# Reshaping a minibinder for a helical Puccinia protein

The surface this binder covers is long and helical, with leucines, valines and methionines running between charged side chains. It belongs to biogenesis of lysosome-related organelles complex 1 subunit 1, from Puccinia. A 94-residue minibinder lays two helices along it.

Target sequence: MSHHPTTQERRSSSPRNIHTPPASTGNEDPKPSDQAILSTPPTTTQTTNPHLVLRDKVHALSKDWLAGMRADFLEVQELMNINQQLAQDFGDWVEAGAIDSLVRQEKVLRESLNDIHFLESQAEAERDRMDLAISEMKRITDRLLDSSS

Starting binder: GKKLLKKFLKFRFKVNDKVEFIWEYYKSGLEELIKIIDEVSDDDDDDDLKELLKILKKILKIGKTLFTIYKKANKAIKKKMKKIDDDKKKKKKK

Computed backbone of the complex, before any changes:
Amino acid sequence: MSHHPTTQERRSSSPRNIHTPPASTGNEDPKPSDQAILSTPPTTTQTTNPHLVLRDKVHALSKDWLAGMRADFLEVQELMNINQQLAQDFGDWVEAGAIDSLVRQEKVLRESLNDIHFLESQAEAERDRMDLAISEMKRITDRLLDSSS
Amino acid sequence: GKKLLKKFLKFRFKVNDKVEFIWEYYKSGLEELIKIIDEVSDDDDDDDLKELLKILKKILKIGKTLFTIYKKANKAIKKKMKKIDDDKKKKKKK
């Protein structure tokens, strides 16, 4: 018999007796409607109904999926920007070399890519709108978690 | 010249083509989340849950618009690559 197990003061953080069960008090007639109670649990400890659990799951999945979607679209935009930058760098190299036929070819390249880039630039505004919507979603889900807990 | 332009356009086309794969993946997940919340909201008159549903539908709509923009860019890229090929055929005939 060793006194080392008197570490209960380390475990005393779980003062649990109290409300745990009616089992310690005479269940002279355990509620005859136990089976029926499973279908209607409106107690405060039962406020963790399936809707609240679903809200937590929806919140977590929405944040991860939406963050992933935003990151993937940003990667696409980054790759397009790199392509545009390489075309610009080629143009700078061509102008430094002053070779007339290359200058004409670079102008065609630049004009063609700028037309496409203009169309793609509209996507930046939509990404900004998505960022705002994601921020609003986070605000709502945080409110849901606070009020449901 | 025309070889270089076509290489730049092909790269951009490949990047834009990734958008379709990305969007189909996230669109499917968003639609499933919306469906689940719709079913739960029938049993619960929670204003915050309904507002979440509206925001998720808004995000789905924004994503559709974003995909449409990139799809337009891909069509423009295809047109420019086709023009390069057509111009090459004209030069060969001269």
């Amino acid at each position: 018999m060793s006194h080392h197990p008197t570490t209960q003061e380390r475990r005393s953080s779980s003062p649990r007796n109290i409300h745990t069960p009616p089992a310690s008090t005479g269940n002279e007639d355990p509620k005859p409607s136990d089976q029926a109670i499973l279908s209607t649990p409106p107690t405060t400890t039962q406020t963790t109904n399936p809707h609240l659990v679903l809200r937590d799951k929806v919140h977590a999945l929405s944040k991860d999926w939406l963050a992933g979607m935003r990151a993937d679209f940003l990667e696409v935009q980054e790759l397009m920007n790199i392509n545009q930058q390489l075309a610009q760098d080629f143009g700078d190299w061509v102008e430094a070399g002053a070779i007339d036929s290359l200058v004409r070819q670079e102008k065609v390249l630049r004009e063609s890519l700028n037309d496409i880039h203009f169309l793609e630039s509209q996507a930046e505004a939509e990404r900004d709108r998505m960022d705002l919507a994601i921020s609003e979603m986070k605000r709502i889900t945080d409110r849901l978690l606070d009020s449901s807990s | 010249g025309k070889k270089l332009l076509k290489k730049f356009l092909k790269f951009r086309f490949k990047v834009n083509d990734k958008v379709e794969f990305i969007w189909e993946y996230y669109k499917s997940g968003l639609e499933e989340l919306i469906k689940i919340i719709d079913e739960v909201s029938d049993d619960d008159d929670d204003d915050d849950l309904k507002e979440l549903l509206k925001i998720l539908k808004k995000i789905l709509k924004i994503g559709k618009t974003l995909f449409t923009i990139y799809k337009k860019a891909n069509k423009a890229i295809k047109k420019k690559m086709k023009k390069i090929d057509d111009d090459k055929k004209k030069k060969k005939k001269k």

All structures and outcomes here come from computer prediction, and none from experiment. Each design is compared with the working design, the best one so far. Every swap is in the binder.

## Leu66Lys

Leu66, in the binder's second helix, rests against the target's Phe73, Ala123, Glu126 and Arg127. Once Lys is introduced, the binder becomes a weaker binder in the prediction. The variant has no reliable modelled position on the target, but a charge probably suits this partly enclosed site poorly. Leu66 stays.

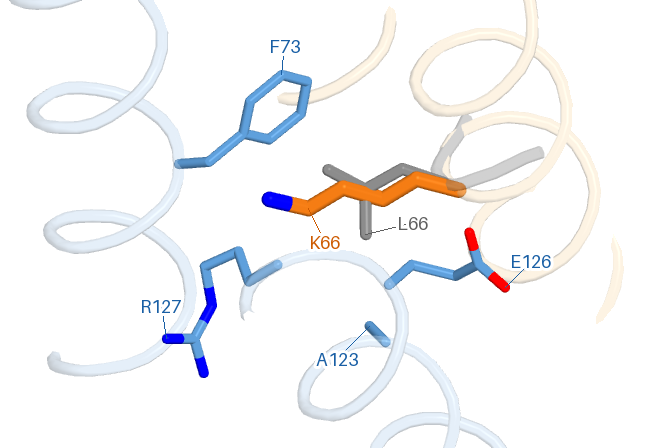
Leu66Lys laid onto the earlier pose near the target's Phe73, Ala123, Glu126 and Arg127, with the old side chain gray, the new one orange and target residues blue. Here and below, any dashes link polar atoms that lie close in one sampled model; only those that persist from model to model count as bonds in the text.

## Phe8Ile/Ile55Thr

In the first helix, Phe8 touches the target's Leu86, Ala87 and Leu109, with a backbone hydrogen bond to Asn83. In the second, Ile55 meets the target's Glu136, Met137 and Ile140. The Phe8Ile/Ile55Thr variant is predicted to bind the target better, and becomes the working design.

Ile8 gives up only Leu86, and Thr55 keeps the same partners. The binder's Leu5, Leu9 and Phe11 gain contacts with the target's Val108, Leu109 and Ile82, respectively. A smaller residue at 8 may let the helix settle closer, though either swap could be responsible.

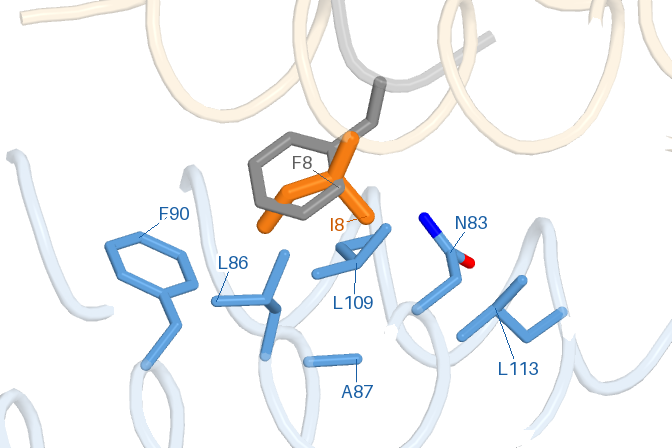
Phe8Ile beside the target's Asn83, Leu86, Ala87 and Leu109.

## Leu4His/Asp46Pro/Glu51Asp

Leu4 touches the target's Phe90, and Asp46, in the connecting loop, forms a salt bridge with its Arg55. Glu51 pairs with the target's Arg143 and touches Ile140, but sits near the like-charged Glu136. Together the swaps leave predicted binding about unchanged and are set aside.

His4 still meets Phe90, and Asp51 still meets Ile140. Both salt bridges go, but so does the repulsion, which may offset the loss.

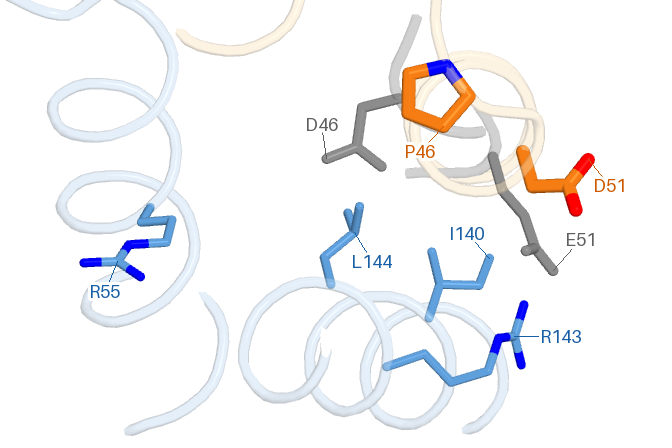
Glu51Asp and Asp46Pro with the target's Arg55, Ile140 and Arg143.

## Asp48Met/Ile62Val

Asp48 pairs with the target's Arg143 and touches Leu144, while Ile62 lies against its Glu126, Arg129 and Met130. With both swaps in place, the binder is expected to bind more weakly, so neither is kept.

Met48 reaches the same residues but cannot form a salt bridge. Val62 keeps its partners with less bulk, and the binder's Phe11 loses the target's Ile82. Lost charge pairing or looser packing could explain the drop.

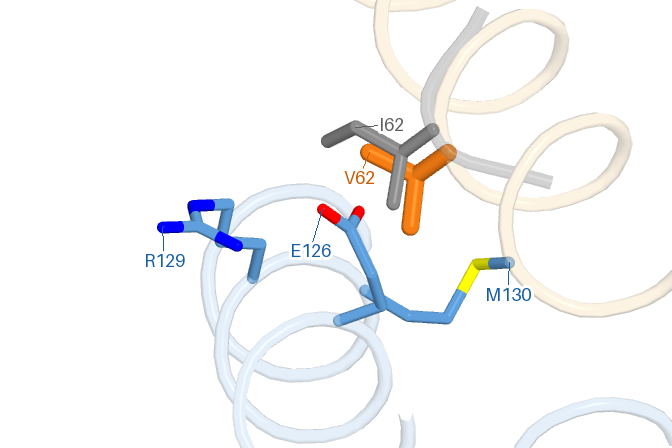
Ile62Val near the target's Glu126, Arg129 and Met130, with the old binder laid onto the new pose.

## Asp42Ser/Leu52Gln/Thr65Val

Asp42, in the loop, has no lasting partner. Leu52 sits among the target's Met137, Ile140 and Leu144, and Thr65 touches its Glu126. This variant is predicted to bind the target far worse and is discarded.

Its placement is too uncertain to read contacts from. Polar Gln52 in a greasy patch is the likeliest culprit, but it is not tested alone.

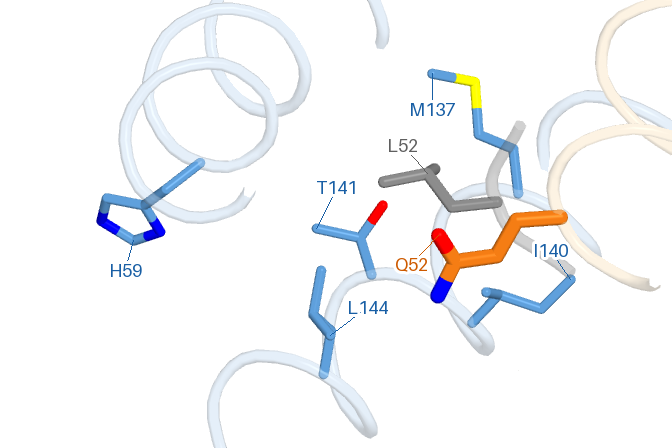
Leu52Gln with the target's Met137, Ile140 and Leu144.

## Phe21Asp/Tyr25Phe/Val40Ala

Along the first helix, Phe21 has no consistent partner, Tyr25 grazes the target's Trp65, and Val40 touches its Leu54. The swaps leave modelled binding essentially unchanged, and the working design stands.

Asp21 stays off the target, Phe25 still grazes Trp65, and Ala40 still reaches Leu54. These positions appear peripheral.

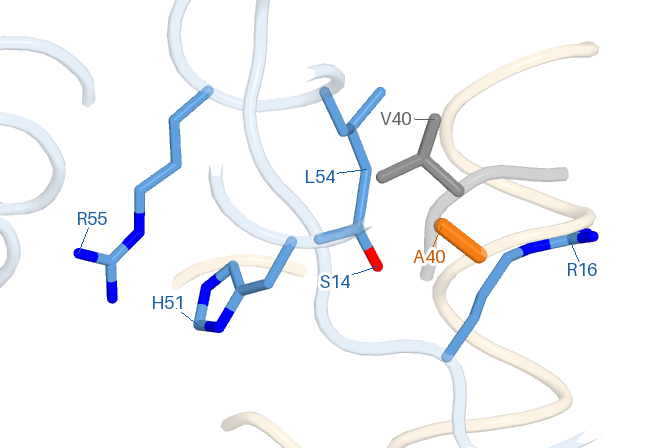
Val40Ala beside the target's His51, Leu54 and Arg55.

## Ile22Leu/Leu30Ile/Ile37Phe

Ile22 contacts the target's Asp72 and Phe73, Leu30 its Trp65, and Ile37 its Val58. Once these swaps are introduced, the predicted binding is neither tighter nor weaker, so they are left behind.

Leu22 keeps only Asp72, Ile30 holds Trp65, and Phe37 moves to the target's Leu54. This stretch seems to tolerate different hydrophobic shapes.

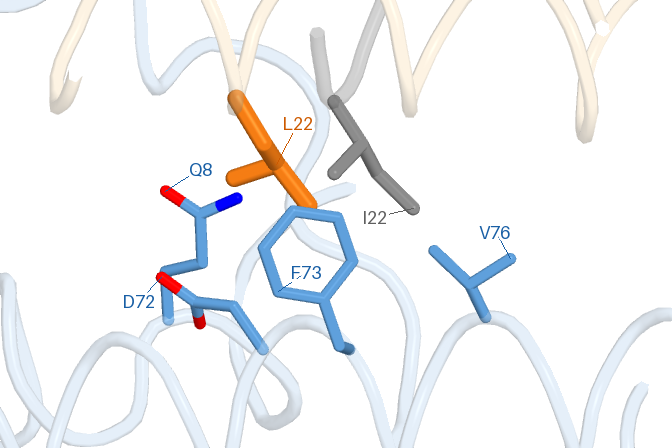
Ile22Leu near the target's Asp72, Phe73 and Val76.

## Val15Ala/Tyr26Phe

Val15 sits against the target's Leu79 and Met80. Tyr26 lies across its Trp65, Gly68, Met69 and Asp72, hydrogen bonding to Asp72 and the backbone of Gly68 and Met69. The Val15Ala/Tyr26Phe variant is computed to bind worse and is dropped.

Neither new residue keeps a stable contact, and the binder shifts on the target. Ala is probably too short, and Phe lacks the hydroxyl for hydrogen bonding, but their effects cannot be separated.

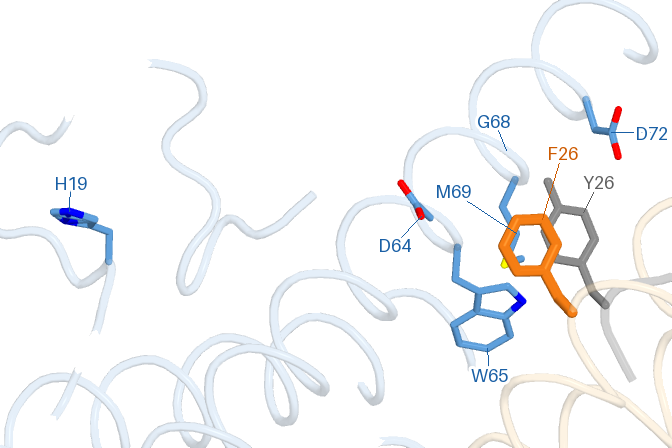
Tyr26Phe with the target's Trp65, Gly68, Met69 and Asp72.

## Ile37Asn/Ile62Val/Leu66Asp

Ile37 touches the target's Val58, while Ile62 and Leu66 cover the stretch from its Ala123 to Met130, with Leu66 also reaching Phe73. The combination weakens predicted binding and is not kept.

Asn37 only skims the target's Leu54, Val62 keeps its partners, and Asp66 hardly reaches those of the leucine. As with Lys66, a charge here seems unwelcome, though the other swaps may contribute.

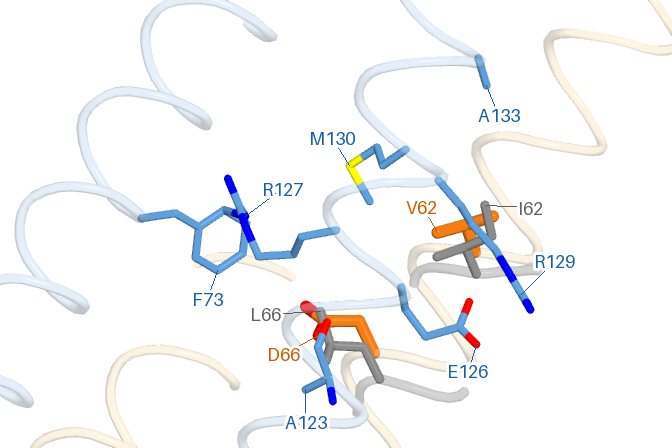
Leu66Asp and Ile62Val among the target's Phe73, Ala123, Glu126, Arg127 and Met130.

## Phe21Asn/Tyr25Trp/Val40Tyr

Phe21 again starts without a partner, Tyr25 brushes the target's Trp65, and Val40 meets its Leu54. With these swaps, the binder is expected to be neither tighter nor weaker, and the working design is retained.

Asn21 and Trp25 hold no regular contact, while Tyr40 adds the target's Pro50. Position 40 apparently accepts both small and large side chains.

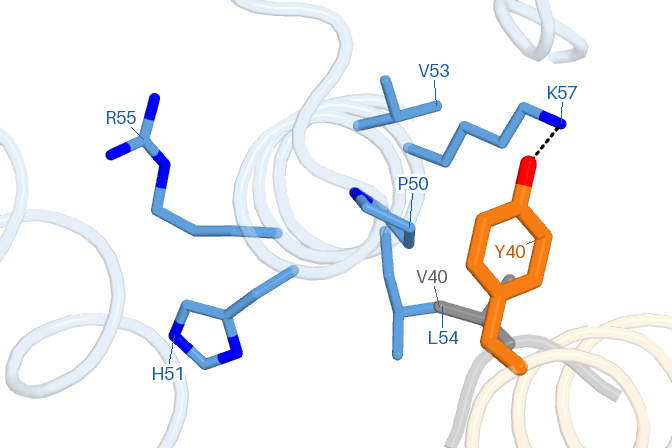
Val40Tyr beside the target's Pro50 and Leu54.

## Arg12Gly

Arg12, in the first helix, touches the target's Met80, Asn83 and Leu113, hydrogen bonds to Asn83 and Gln84, and forms a salt bridge with Glu120. The Arg12Gly variant is predicted to bind worse, so Arg12 stays.

Gly12 keeps none of these contacts, and the binder's Ile8 loses its backbone bond to Asn83. Arginine probably supplies both packing and charge pairing, and glycine may also loosen the helix.

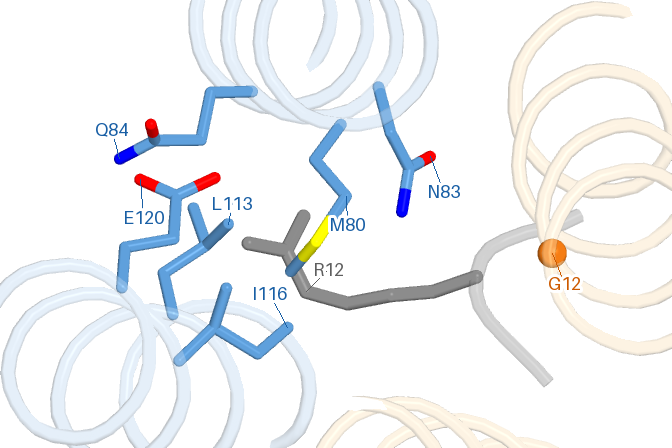
Arg12Gly with the target's Met80, Asn83, Gln84, Leu113 and Glu120.

## Tyr26Arg

Tyr26 spans the target's Trp65, Gly68 and Met69, hydrogen bonding to the backbone there and to Asp72. Tyr26Arg greatly strengthens predicted binding and joins the working design.

Arg26 still lies along Trp65, Gly68 and Met69, hydrogen bonds with Trp65 and Gly68, and now forms a salt bridge with Asp72. Nearby, the binder's Asp46 and Asp48 engage the target's His51 and Arg55, respectively, although some packing near the binder's N-terminus is lost. The site seems to favor a long hydrogen bond donor, especially a positive one, which also fits the result with Phe26.

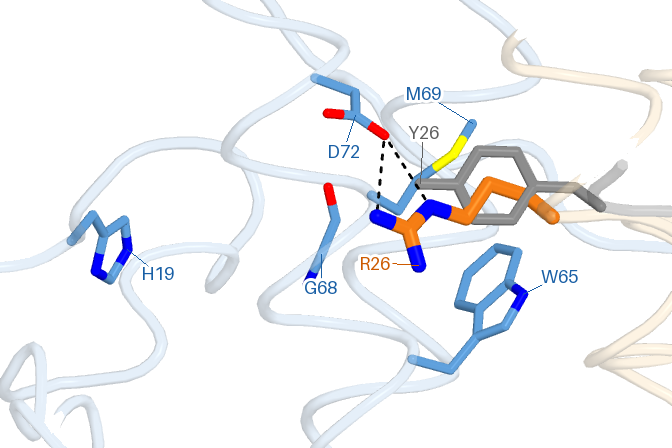
Tyr26Arg with the target's Trp65, Gly68, Met69 and Asp72.

## Leu5Val/Val15Thr/Ala76Ile

Leu5 touches the target's Phe90 and Leu109, Val15 its Leu79 and Met80, and Ala76, in the second helix, its Ile116. Once these swaps are introduced, the binder becomes tighter in the prediction, and all three are carried forward.

Val5 adds the target's Gln105, and the binder's Ile8 and Leu9 regain Leu109. Thr15, shaped much like valine, keeps its packing and adds a hydrogen bond to the target's Asn83, which Ile8 stops bonding to. Ile76 offers Ile116 a larger side chain. Any of these could contribute.

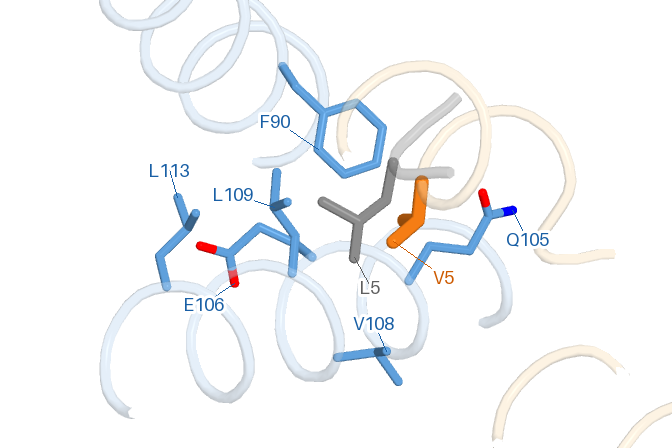
Leu5Val near the target's Phe90, Gln105 and Leu109.

## Tyr70Phe/Lys83Ile

Tyr70 rests on the target's Met80 and Ala123 and hydrogen bonds to Arg127. The binder's Lys83 has no fixed partner. This variant is expected to bind worse and is set aside.

Phe70 keeps the packing but loses the hydrogen bond, and the binder's Thr15 slips off Met80. Since Ile83 also stays off the target, the missing hydroxyl is the likelier cause.

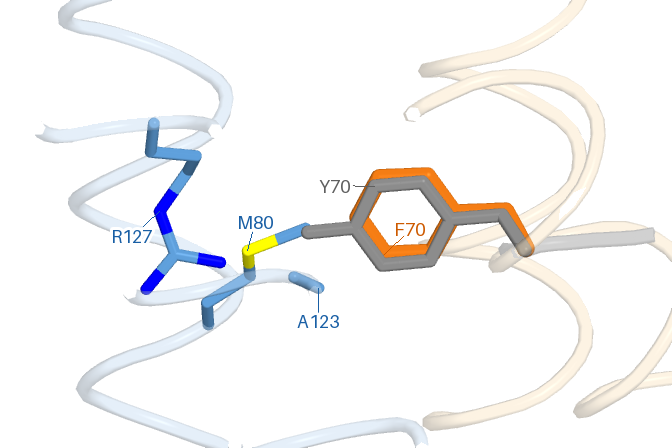
Tyr70Phe with the target's Met80, Ala123 and Arg127.

## Lys2Phe/Ile69Leu/Ile76Leu

Lys2 touches the target's Val108, Ile69 its Leu119, Gln122 and Ala123, and Ile76 its Ile116. The swaps leave computed binding much the same and are not adopted.

Phe2 adds the target's Arg104 and Gln105, Leu69 trades Leu119 for Glu126, and Leu76 holds Ile116. The binder's Val5 loses the target's Phe90, so gains and losses may cancel.

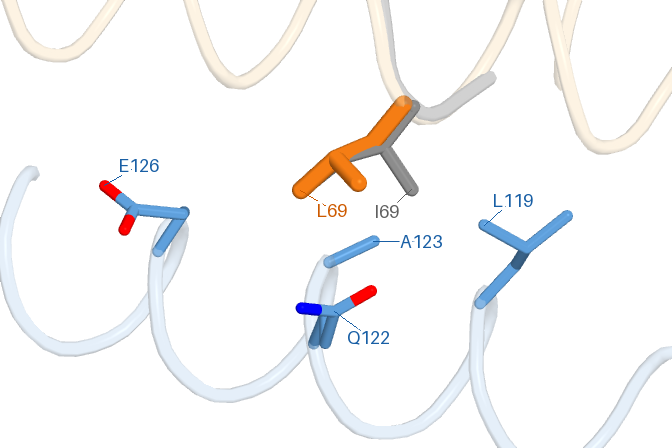
Ile69Leu among the target's Leu119, Gln122, Ala123 and Glu126.

## Trp23Asp/Ile36Val/Ile77Leu

Trp23 grazes the target's Met130, Ile36 lightly meets its Leu54, Lys57, Val58 and Leu61, and Ile77 rests on its Ile116. With these swaps, the binder is predicted to be far weaker, and they are discarded.

Asp23 holds no contact, Val36 skims only Leu54, and Leu77 keeps Ile116. The binder's N-terminal end loses contacts with the target's Gln105 and Leu109. The small changes at the swapped sites do not explain so large a drop.

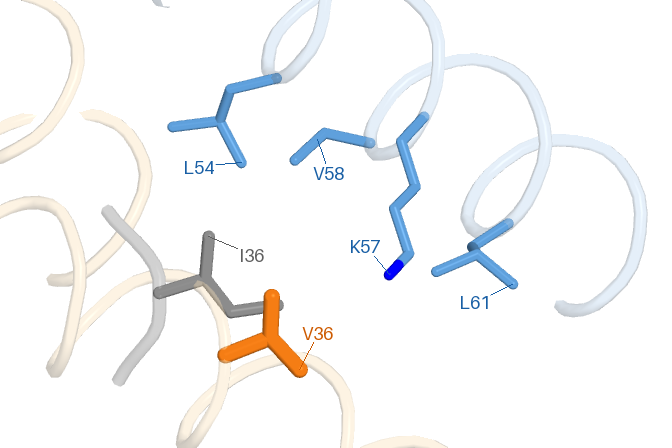
Ile36Val near the target's Leu54, Lys57, Val58 and Leu61.

## Val5Gly/Phe11Asn

Val5 sits against the target's Phe90, Gln105 and Leu109, and Phe11 covers its Ile82, Asn83 and Leu86. The Val5Gly/Phe11Asn variant binds far worse in the prediction and is not kept.

Gly5 only brushes the target's Phe90 and Trp93, Asn11 retains just Leu86, and the binder's Ile8 loses Leu109. Stripping away hydrophobic bulk probably unseats this end of the helix, with each swap's share unknown.

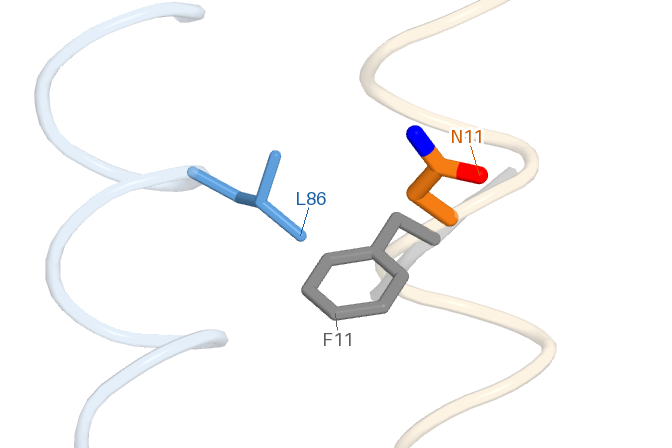
Phe11Asn beside the target's Leu86, with the old binder laid onto the new pose.

## The final design

The best design carries Leu5Val, Phe8Ile, Val15Thr, Tyr26Arg, Ile55Thr and Ala76Ile. It is predicted to bind far better than the start, with a confidently modelled interface.

Final binder: GKKLVKKILKFRFKTNDKVEFIWEYRKSGLEELIKIIDEVSDDDDDDDLKELLKTLKKILKIGKTLFTIYKKANKIIKKKMKKIDDDKKKKKKK

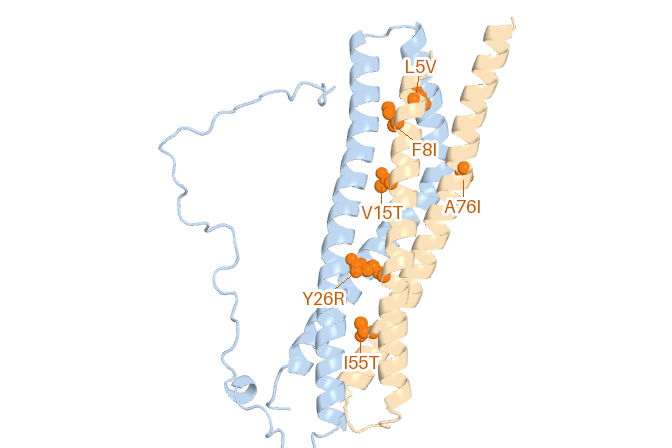
The final complex, with the target pale blue, the binder pale orange and side chains that differ from the start as orange spheres.

## What this target wants

The predictions most clearly favor arginine at binder positions 26 and 12, where a long side chain lies along the target and ends at an acid, Asp72 and Glu120 respectively. They also favor leucine over lysine at 66. Each of these rests on a single swap.

Grouped swaps give softer guidance. The predictions lean toward branched hydrophobic residues at binder positions 5 and 8, facing the target's Phe90 and Leu109, with phenylalanine at 11 and leucine at 52. Thr15 and Tyr70 combine packing with hydrogen bonds to the target's Asn83 and Arg127. Binder positions 21, 25 and 40 look forgiving.

The predictions argue against charge at 66, glycine at 5 or 12, and polar residues at 11 or 52. They also counsel caution in trimming Ile62 or in replacing a hydrogen bonding tyrosine with phenylalanine.